Antibody Fv variants against a response regulator receiver domain

The target is a response regulator receiver domain-containing protein from Ekhidna. Its site combines a helical face bearing exposed hydrophobic side chains with neighbouring loops that mix acidic and nonpolar residues.

Target sequence: MSESKPSLIYLDDEEINLILFREMFKNDFDIFTTTSPHDAIDYVKSNNLDFILTDQLMPIMTGVEFLKELRDGEVAPDSMKVIISGFTQEGEVDSALETKLIDSFVSKPWSYQNLKELLLSRV

Starting Fv: VH: EVQLVQSGAEVKKPGSSVKVSCKASGGDFRFSAISWVRQAPGQGLEWMGVILPYNGTTNYAQKFQGRVTITADESTSTAYMELSSLRSEDTAVYYCARGDDTTTHSALAYWGQGTLVTVSS VL: NFMLTQPHSVSESPGKTVTISCTRSSGNFRRYYVQWYQQRPGSAPTTVIYEKNQRFSGVPDRFSGSIDSSSNSASLTISGLKTEDEADYYCQSRDSSSNRIVFGGGTKLTVL

Folding the sequences together gives this model.
Amino acid sequence: MSESKPSLIYLDDEEINLILFREMFKNDFDIFTTTSPHDAIDYVKSNNLDFILTDQLMPIMTGVEFLKELRDGEVAPDSMKVIISGFTQEGEVDSALETKLIDSFVSKPWSYQNLKELLLSRV
Amino acid sequence: EVQLVQSGAEVKKPGSSVKVSCKASGGDFRFSAISWVRQAPGQGLEWMGVILPYNGTTNYAQKFQGRVTITADESTSTAYMELSSLRSEDTAVYYCARGDDTTTHSALAYWGQGTLVTVSS
Amino acid sequence: NFMLTQPHSVSESPGKTVTISCTRSSGNFRRYYVQWYQQRPGSAPTTVIYEKNQRFSGVPDRFSGSIDSSSNSASLTISGLKTEDEADYYCQSRDSSSNRIVFGGGTKLTVL
Repeated sequence: MSESKPSLIYLDDEEINLILFREMFKNDFDIFTTTSPHDAIDYVKSNNLDFILTDQLMPIMTGVEFLKELRDGEVAPDSMKVIISGFTQEGEVDSALETKLIDSFVSKPWSYQNLKELLLSRV
Repeated sequence: EVQLVQSGAEVKKPGSSVKVSCKASGGDFRFSAISWVRQAPGQGLEWMGVILPYNGTTNYAQKFQGRVTITADESTSTAYMELSSLRSEDTAVYYCARGDDTTTHSALAYWGQGTLVTVSS
Repeated sequence: NFMLTQPHSVSESPGKTVTISCTRSSGNFRRYYVQWYQQRPGSAPTTVIYEKNQRFSGVPDRFSGSIDSSSNSASLTISGLKTEDEADYYCQSRDSSSNRIVFGGGTKLTVL
């Protein structure tokens, strides 16, 4: 079988994080990046994605709020959901883990090897 | 280690332009965000703008829109800030600063030594 | 467009605790990263706190950052004040709608 790269979206309102992520992982995943939660919602509705990655602290909606909107709309129920954040003490994220809104939390800065292994273990 | 080294002090006449350089070493210049921040004597920090060297995207503070141009040269790992139509109020120390590689680019982790630009007749 | 407001100056005795506030005029501070910088006279600024509460490398643990959503403010707290902490302190955040960086006006900390 040909190897198709697993597909993912990364939502972060800071463009440099998106650039770094894409360059670091471009050989491992088929990557869509956006700074816009609304564009992310539209993309997830129109595409089958293996992974949905989001930052937590974003001005329009938080990562948790974005993922709740997907869940409430029954969008991408089978995609792995990961929050990536530099903020390490967050009750909202702990609750998201407990309610299985997210599958994992990843601290910034991410390790290439550790993040790759986390995502690909699901495949 | 990331280091930012700026060009030397300059004395300029009103109405002229100044171009300050900021040479980066360490880290990966392409995947950084380089901001320019100035500080007039006895005053606070004032953000002027930012460039993403990877794609040349810039964003300028409204106050400087139309007078500031920020550029980057990947081959020399150098960012430039040019300020035109200088006035005496533009007398300040000009800093370049960059974020850490994998955190938020708005966190200015590394700072250049500063470049004094004096605007006088 | 928004502003970050800091007290012009604060002072406190060595060994005591001081808190420097930073109030955001619009937008919910809970949804934004905030940074804190220290600037000693004649020197470039250095980063103290990034992303709300993360201490930058080499910063003593007596420095801490926090957010109070009810007052829409960030705080830098310095416990066990030392004379070497005397400096100007700036908060900084960004405007998501324009992707611009904004500094507070700065706070002069005097250690008496």

All structures and binding outcomes here are computational predictions, and none comes from an assay. Residues are numbered sequentially along each chain, not by an antibody scheme. Each round compares one mutation with the reference, the best design so far, which is initially the starting Fv.

Round 1 tests light-chain Ser96Met, in CDR-L3, and gives a predicted loss. Serine lies against target Pro59, whereas the methionine variant cannot be placed reliably on the target. A long nonpolar side chain may not fit here, although there are no dependable new contacts to confirm this.

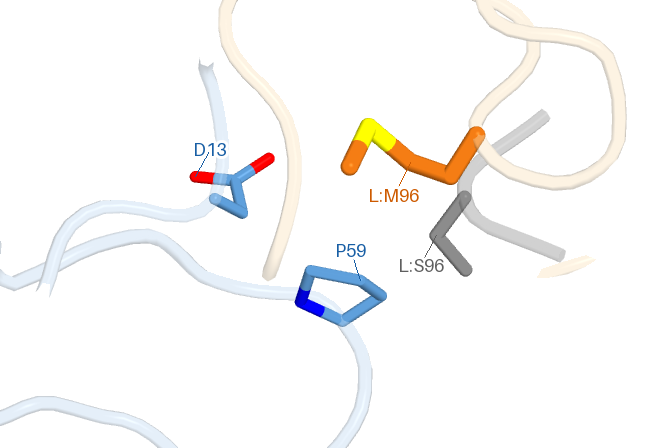
Light-chain Ser96Met, with the old side chain in gray, the new one in orange, and target Asp13 and Pro59 in blue. Throughout, dashed lines are the polar contacts of just the one model drawn; the description keeps to bonds found in a majority of the models.

In round 2, light-chain Glu51Asp in CDR-L2 brings a predicted loss. Glutamate rests against target Gly86, and with aspartate the binding arrangement becomes uncertain. Since the charge is conserved, the shorter reach is a plausible cause.

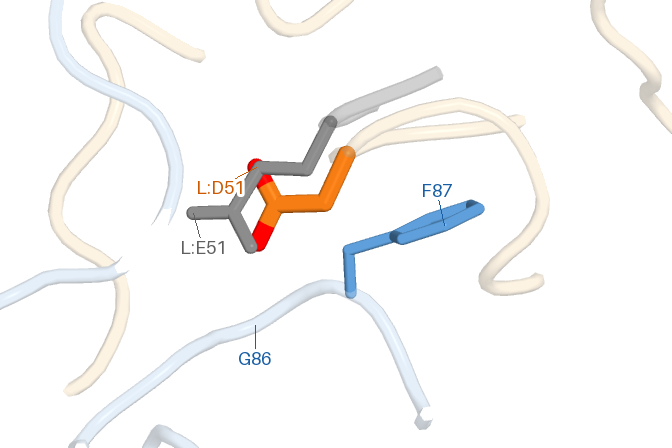
Light-chain Glu51Asp beside target Gly86 and Phe87.

Round 3 tries light-chain Ser96Ile, also a predicted loss. The serine contact with target Pro59 again gives way to an unreliable model of the complex. Branched isoleucine and flexible methionine fare alike, suggesting that this position suits a small or polar residue.

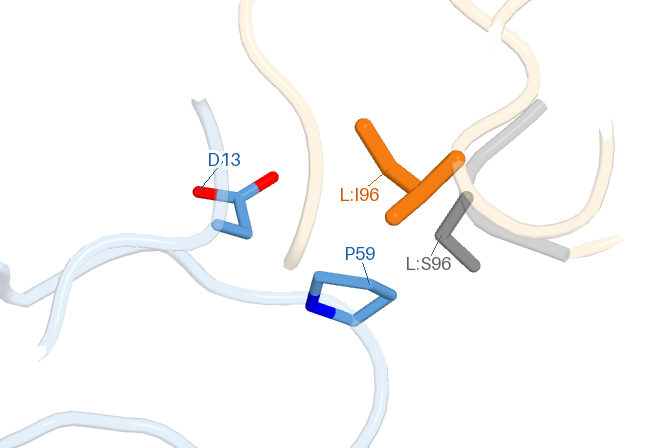
Light-chain Ser96Ile with target Asp13 and Pro59.

Light-chain Glu51His, in round 4, leaves predicted binding about level. Histidine only grazes target Gly86, and the hydrogen bond to that glycine's backbone passes from light-chain Gln54 to light-chain Tyr33. A negative charge therefore seems dispensable here, but the reference keeps glutamate.

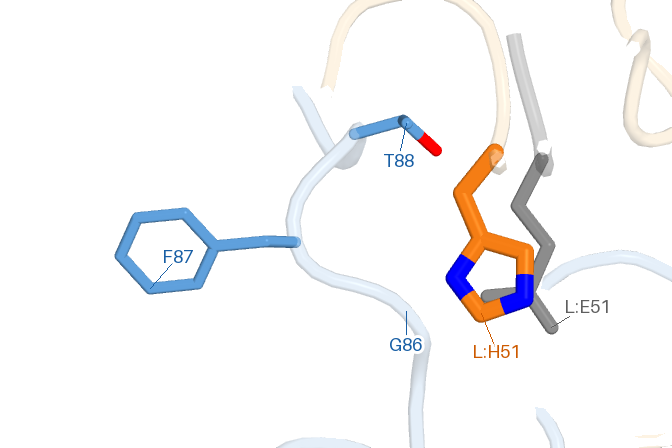
Light-chain Glu51His near target Gly86, Phe87 and Thr88.

A large predicted loss follows heavy-chain Ser106Asp in round 5. This CDR-H3 serine hydrogen-bonds to target Glu14, and its replacement leaves no trustworthy placement of the Fv. Aspartate would put a carboxylate beside another carboxylate, probably turning a favourable contact into repulsion.

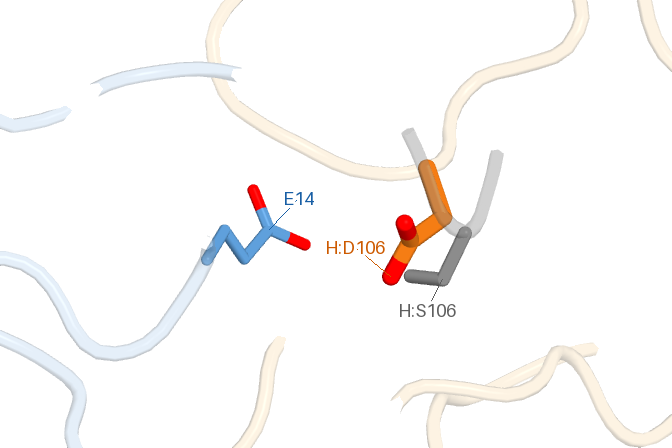
Heavy-chain Ser106Asp and target Glu14.

Round 6 introduces heavy-chain Asp101Phe, in CDR-H3, for a predicted gain. Aspartate only brushes target Leu20, while phenylalanine packs against target Ile16; an aromatic ring presumably suits this hydrophobic helix better than a charge does. Elsewhere, heavy-chain His105 meets target Lys108, light-chain Arg30 pairs with target Glu65, and light-chain Arg31 forms a backbone hydrogen bond with target Met58. Hydrogen bonds from heavy-chain Ser106 and light-chain Gln54 are lost. This variant becomes the reference.

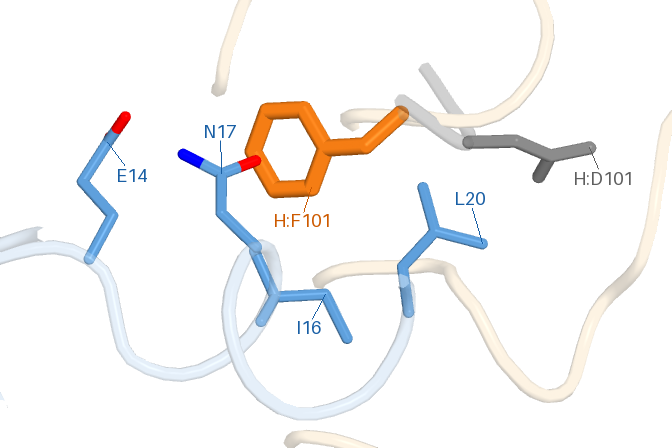
Heavy-chain Asp101Phe among target Glu14, Ile16, Asn17 and Leu20.

With light-chain Arg31Ser in CDR-L1, round 7 shows a predicted loss. Arginine forms a salt bridge with target Glu65, hydrogen-bonds to the target backbone at Met58 and Ile60, and lies against Pro59. Serine retains only the proline contact, apparently lacking the length and charge to hold the rest. Heavy-chain Phe101 also trades target Ile16 for Leu20.

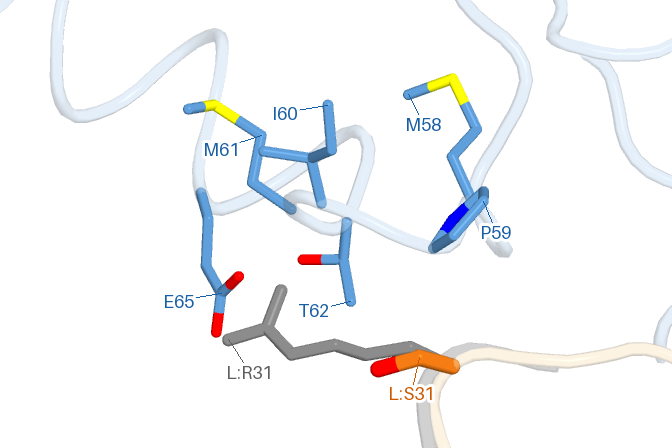
Light-chain Arg31Ser beside target Met58 to Thr62 and Glu65.

In round 8, heavy-chain Tyr54Val in CDR-H2 yields a predicted gain. Tyrosine contacts target Ile19 and hydrogen-bonds to Glu23, whereas valine simply rests against Glu23, and the Fv shifts on the target. Heavy-chain Leu52 leaves target Glu15 for Ile19 and Leu20, while heavy-chain Phe31 moves from those residues to target Met24. The smaller side chain may let the heavy chain settle more favourably along the helix. Valine is carried forward.

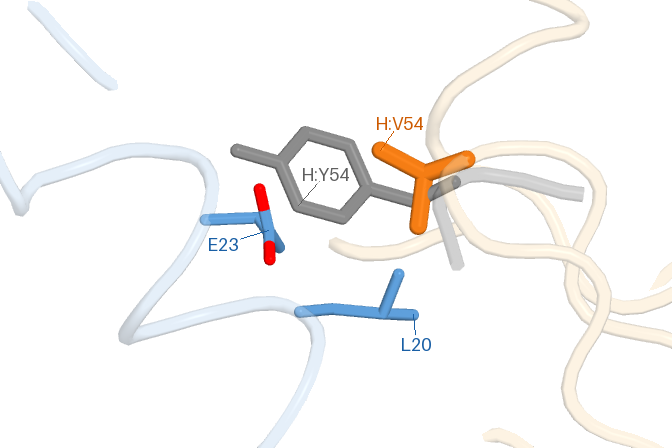
Heavy-chain Tyr54Val near target Leu20 and Glu23, with the old binder superimposed on the new pose.

Round 9, heavy-chain Thr103Leu, makes no appreciable difference to predicted binding. Both side chains sit against target Pro109, and the extra nonpolar bulk in CDR-H3 finds no further partner. Threonine stays.

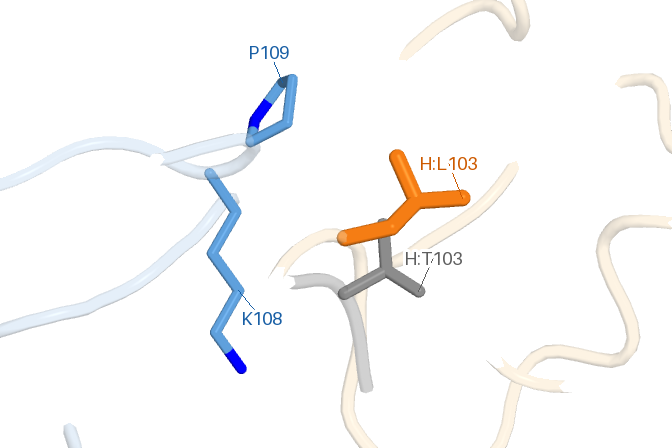
Heavy-chain Thr103Leu with target Lys108 and Pro109.

Heavy-chain Ser106Lys is essentially neutral in the round 10 prediction. In the current reference, serine again hydrogen-bonds to target Glu14; lysine packs against that residue and forms salt bridges with it and with target Asp55. The cost of desolvating and ordering a long charged side chain may offset the attraction. Serine is retained, though the position evidently tolerates lysine much better than aspartate.

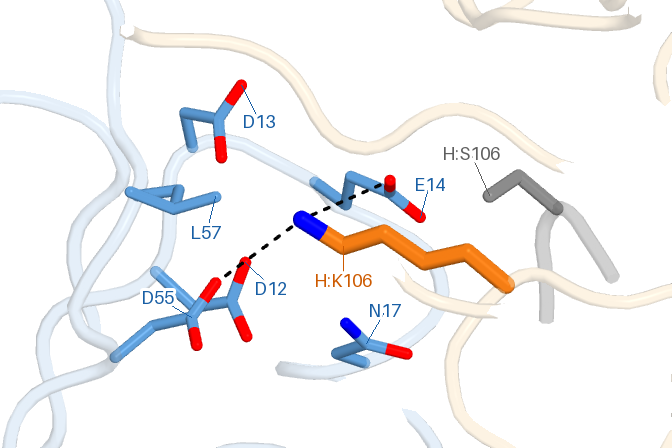
Heavy-chain Ser106Lys with target residues including Asp13, Glu14 and Asp55.

Round 11 tests light-chain Arg31Gln and returns a predicted loss. Glutamine preserves the contact with target Pro59 but gives up the Glu65 salt bridge and the hydrogen bond to the Ile60 backbone. Heavy-chain Leu52 also loses touch with target Leu20. Neither a short nor a longer neutral polar residue replaces arginine, which points to a role for its charged guanidinium group.

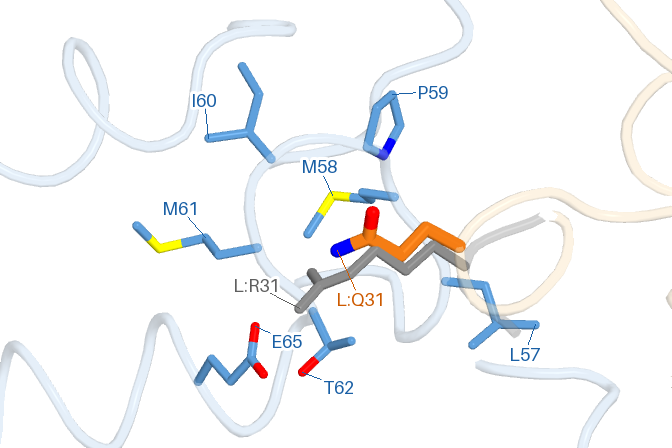
Light-chain Arg31Gln beside target Leu57 to Thr62 and Glu65.

Predicted binding holds steady with heavy-chain Phe101Trp in round 12. In the shifted reference, phenylalanine nestles among target Leu20, Phe21, Met24 and Trp110. Tryptophan keeps only Met24 and Trp110, while heavy-chain Thr104 picks up target Glu14 and Asn17, and light-chain Glu51 packs against target Gly86. These changes appear to balance, and phenylalanine remains.

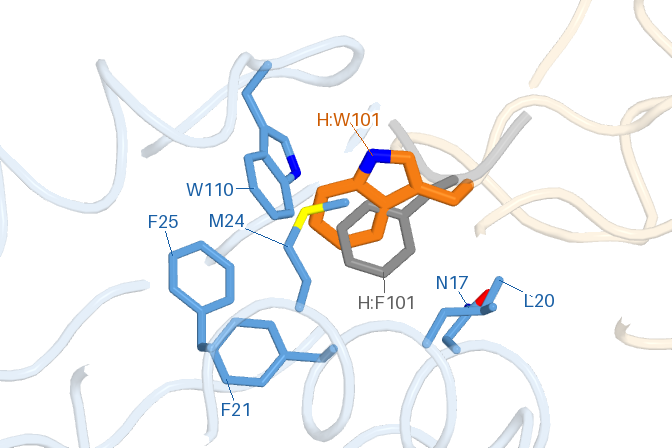
Heavy-chain Phe101Trp with target residues including Leu20, Phe21, Met24 and Trp110.

In round 13, light-chain Tyr33Ile in CDR-L1 produces a predicted loss. Tyrosine hydrogen-bonds to target Asp55 and Ser85 and lies against Asp55 and Leu57. Isoleucine makes only glancing contact with target Glu14 and Leu57. Shorter and without a polar tip, it seems unable to engage this acidic part of the site.

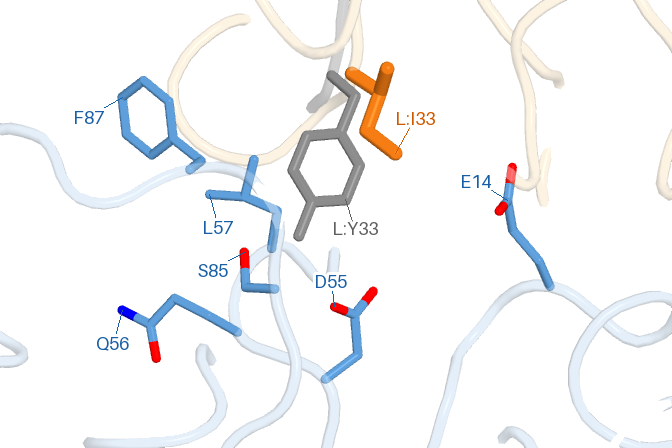
Light-chain Tyr33Ile with target residues including Glu14, Asp55, Leu57 and Ser85.

Light-chain Tyr33Arg, in round 14, gives a predicted gain. Arginine keeps the packing against target Leu57 and replaces the tyrosine hydrogen bonds with salt bridges to target Glu14 and Asp55. Its aliphatic stem and charged tip plausibly match a leucine flanked by carboxylates. Nearby, light-chain Glu51 exchanges a hydrogen bond to the target Gly86 backbone for contact with Phe87, and light-chain Lys52 and Asn53 release target Leu57 and Phe87, respectively. The mutation enters the reference.

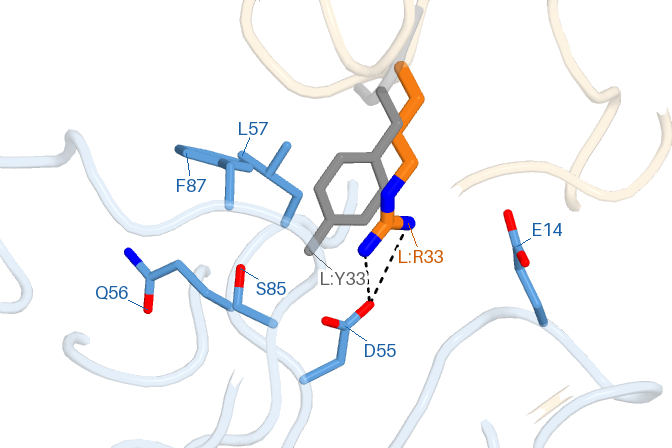
Light-chain Tyr33Arg with target residues including Glu14, Asp55, Leu57 and Phe87.

Round 15 makes light-chain Arg33His, and the predicted loss is large. Histidine still contacts target Leu57, but the salt bridges to Glu14 and Asp55 disappear, as expected of a shorter, mostly uncharged side chain. The backbones of heavy-chain Phe101 and Thr104 also lose their hydrogen bonds to target Lys108. New contacts between heavy-chain His105 and target Glu14 do not appear to compensate.

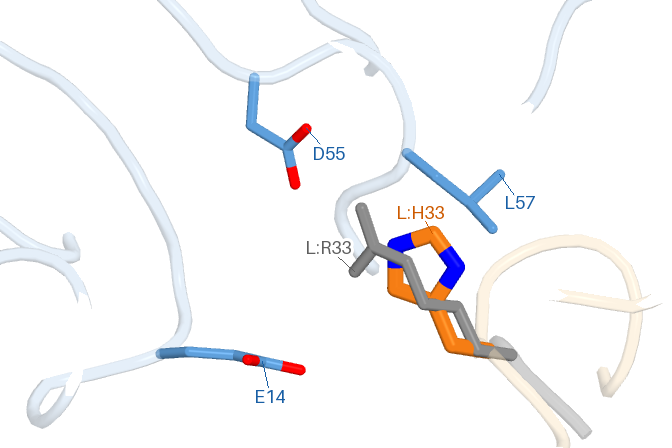
Light-chain Arg33His beside target Glu14, Asp55 and Leu57.

A predicted loss accompanies heavy-chain Asp100Glu in round 16. Aspartate scarcely reaches target Lys108 and glutamate has no consistent target partner, so direct contacts do not explain the result. The longer side chain may disturb the shape of CDR-H3: heavy-chain Phe101, Thr104 and His105 all lose contacts with target Lys108, and His105 instead engages target Glu14, Ile16 and Asn17.

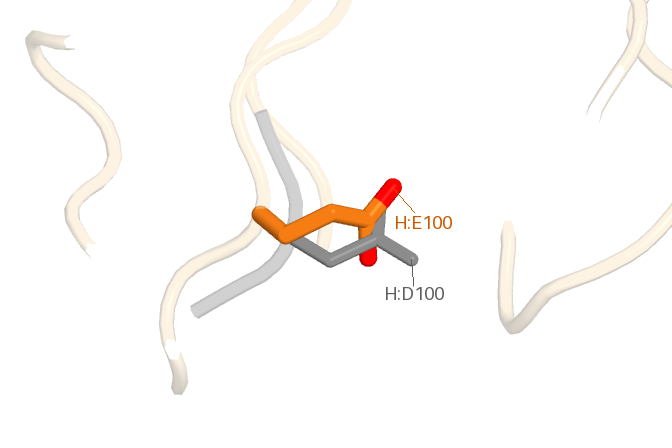
Heavy-chain Asp100Glu, with no target residue near enough to be drawn.

In round 17, heavy-chain Phe101Leu leads to a large predicted loss. Leucine touches the same target residues as phenylalanine, namely Asn17, Leu20, Phe21, Met24 and Trp110, but its backbone no longer hydrogen-bonds to target Lys108. Heavy-chain Thr104 loses its bond to that lysine too, and heavy-chain Thr102 loses packing against target Met24 and a hydrogen bond to the Trp110 backbone. Because tryptophan is tolerated, a large aromatic ring may be what holds the loop in position.

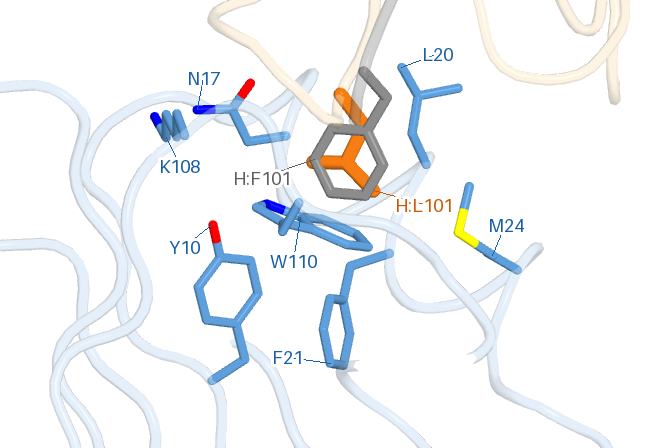
Heavy-chain Phe101Leu with target residues including Leu20, Phe21, Met24, Lys108 and Trp110.

The best design overall is the round 14 variant, which carries heavy-chain Asp101Phe, heavy-chain Tyr54Val and light-chain Tyr33Arg. It shows a large predicted gain over the starting Fv, and its interface is modelled with confidence.

Final Fv: VH: EVQLVQSGAEVKKPGSSVKVSCKASGGDFRFSAISWVRQAPGQGLEWMGVILPVNGTTNYAQKFQGRVTITADESTSTAYMELSSLRSEDTAVYYCARGDFTTTHSALAYWGQGTLVTVSS VL: NFMLTQPHSVSESPGKTVTISCTRSSGNFRRYRVQWYQQRPGSAPTTVIYEKNQRFSGVPDRFSGSIDSSSNSASLTISGLKTEDEADYYCQSRDSSSNRIVFGGGTKLTVL

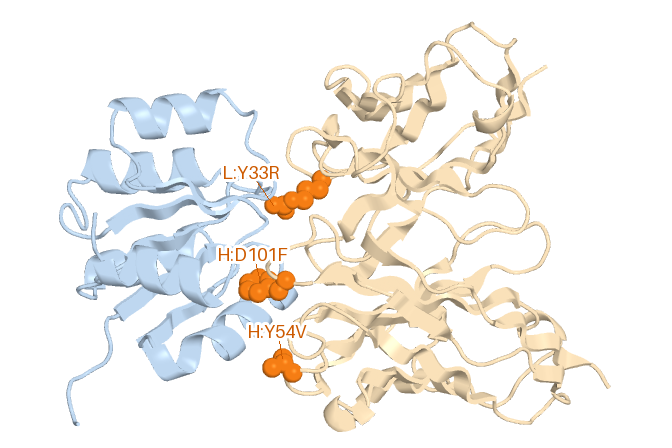
The whole final complex, with the target in pale blue, the binder in pale orange and the side chains that differ from the start as orange spheres.

On the target's helical face, the predictions favour hydrophobic coverage by the heavy chain. Heavy-chain position 101 does best with an aromatic ring against target Leu20, Phe21, Met24 and Trp110, with the surrounding CDR-H3 backbone hydrogen-bonded to target Lys108 and Trp110. Compact valine is preferred to tyrosine at heavy-chain position 54, alongside heavy-chain Leu52 and Phe31, which cover the helix from target Ile16 to Met24. Opposite the acidic residues, the predictions favour arginine at light-chain position 33, reaching target Glu14 and Asp55, and at light-chain position 31, reaching target Glu65.

In the light chain, they disfavour isoleucine or histidine at position 33, neutral polar residues at 31, bulky nonpolar residues at 96 and aspartate at 51. In the heavy chain, they disfavour aspartate at 106 next to target Glu14, leucine or aspartate at 101, and even the conservative lengthening of Asp100. Extra bulk at heavy-chain position 103 or added salt bridges at 106 bring no predicted gain, so size and complementary charge appear to help only where the local geometry suits them.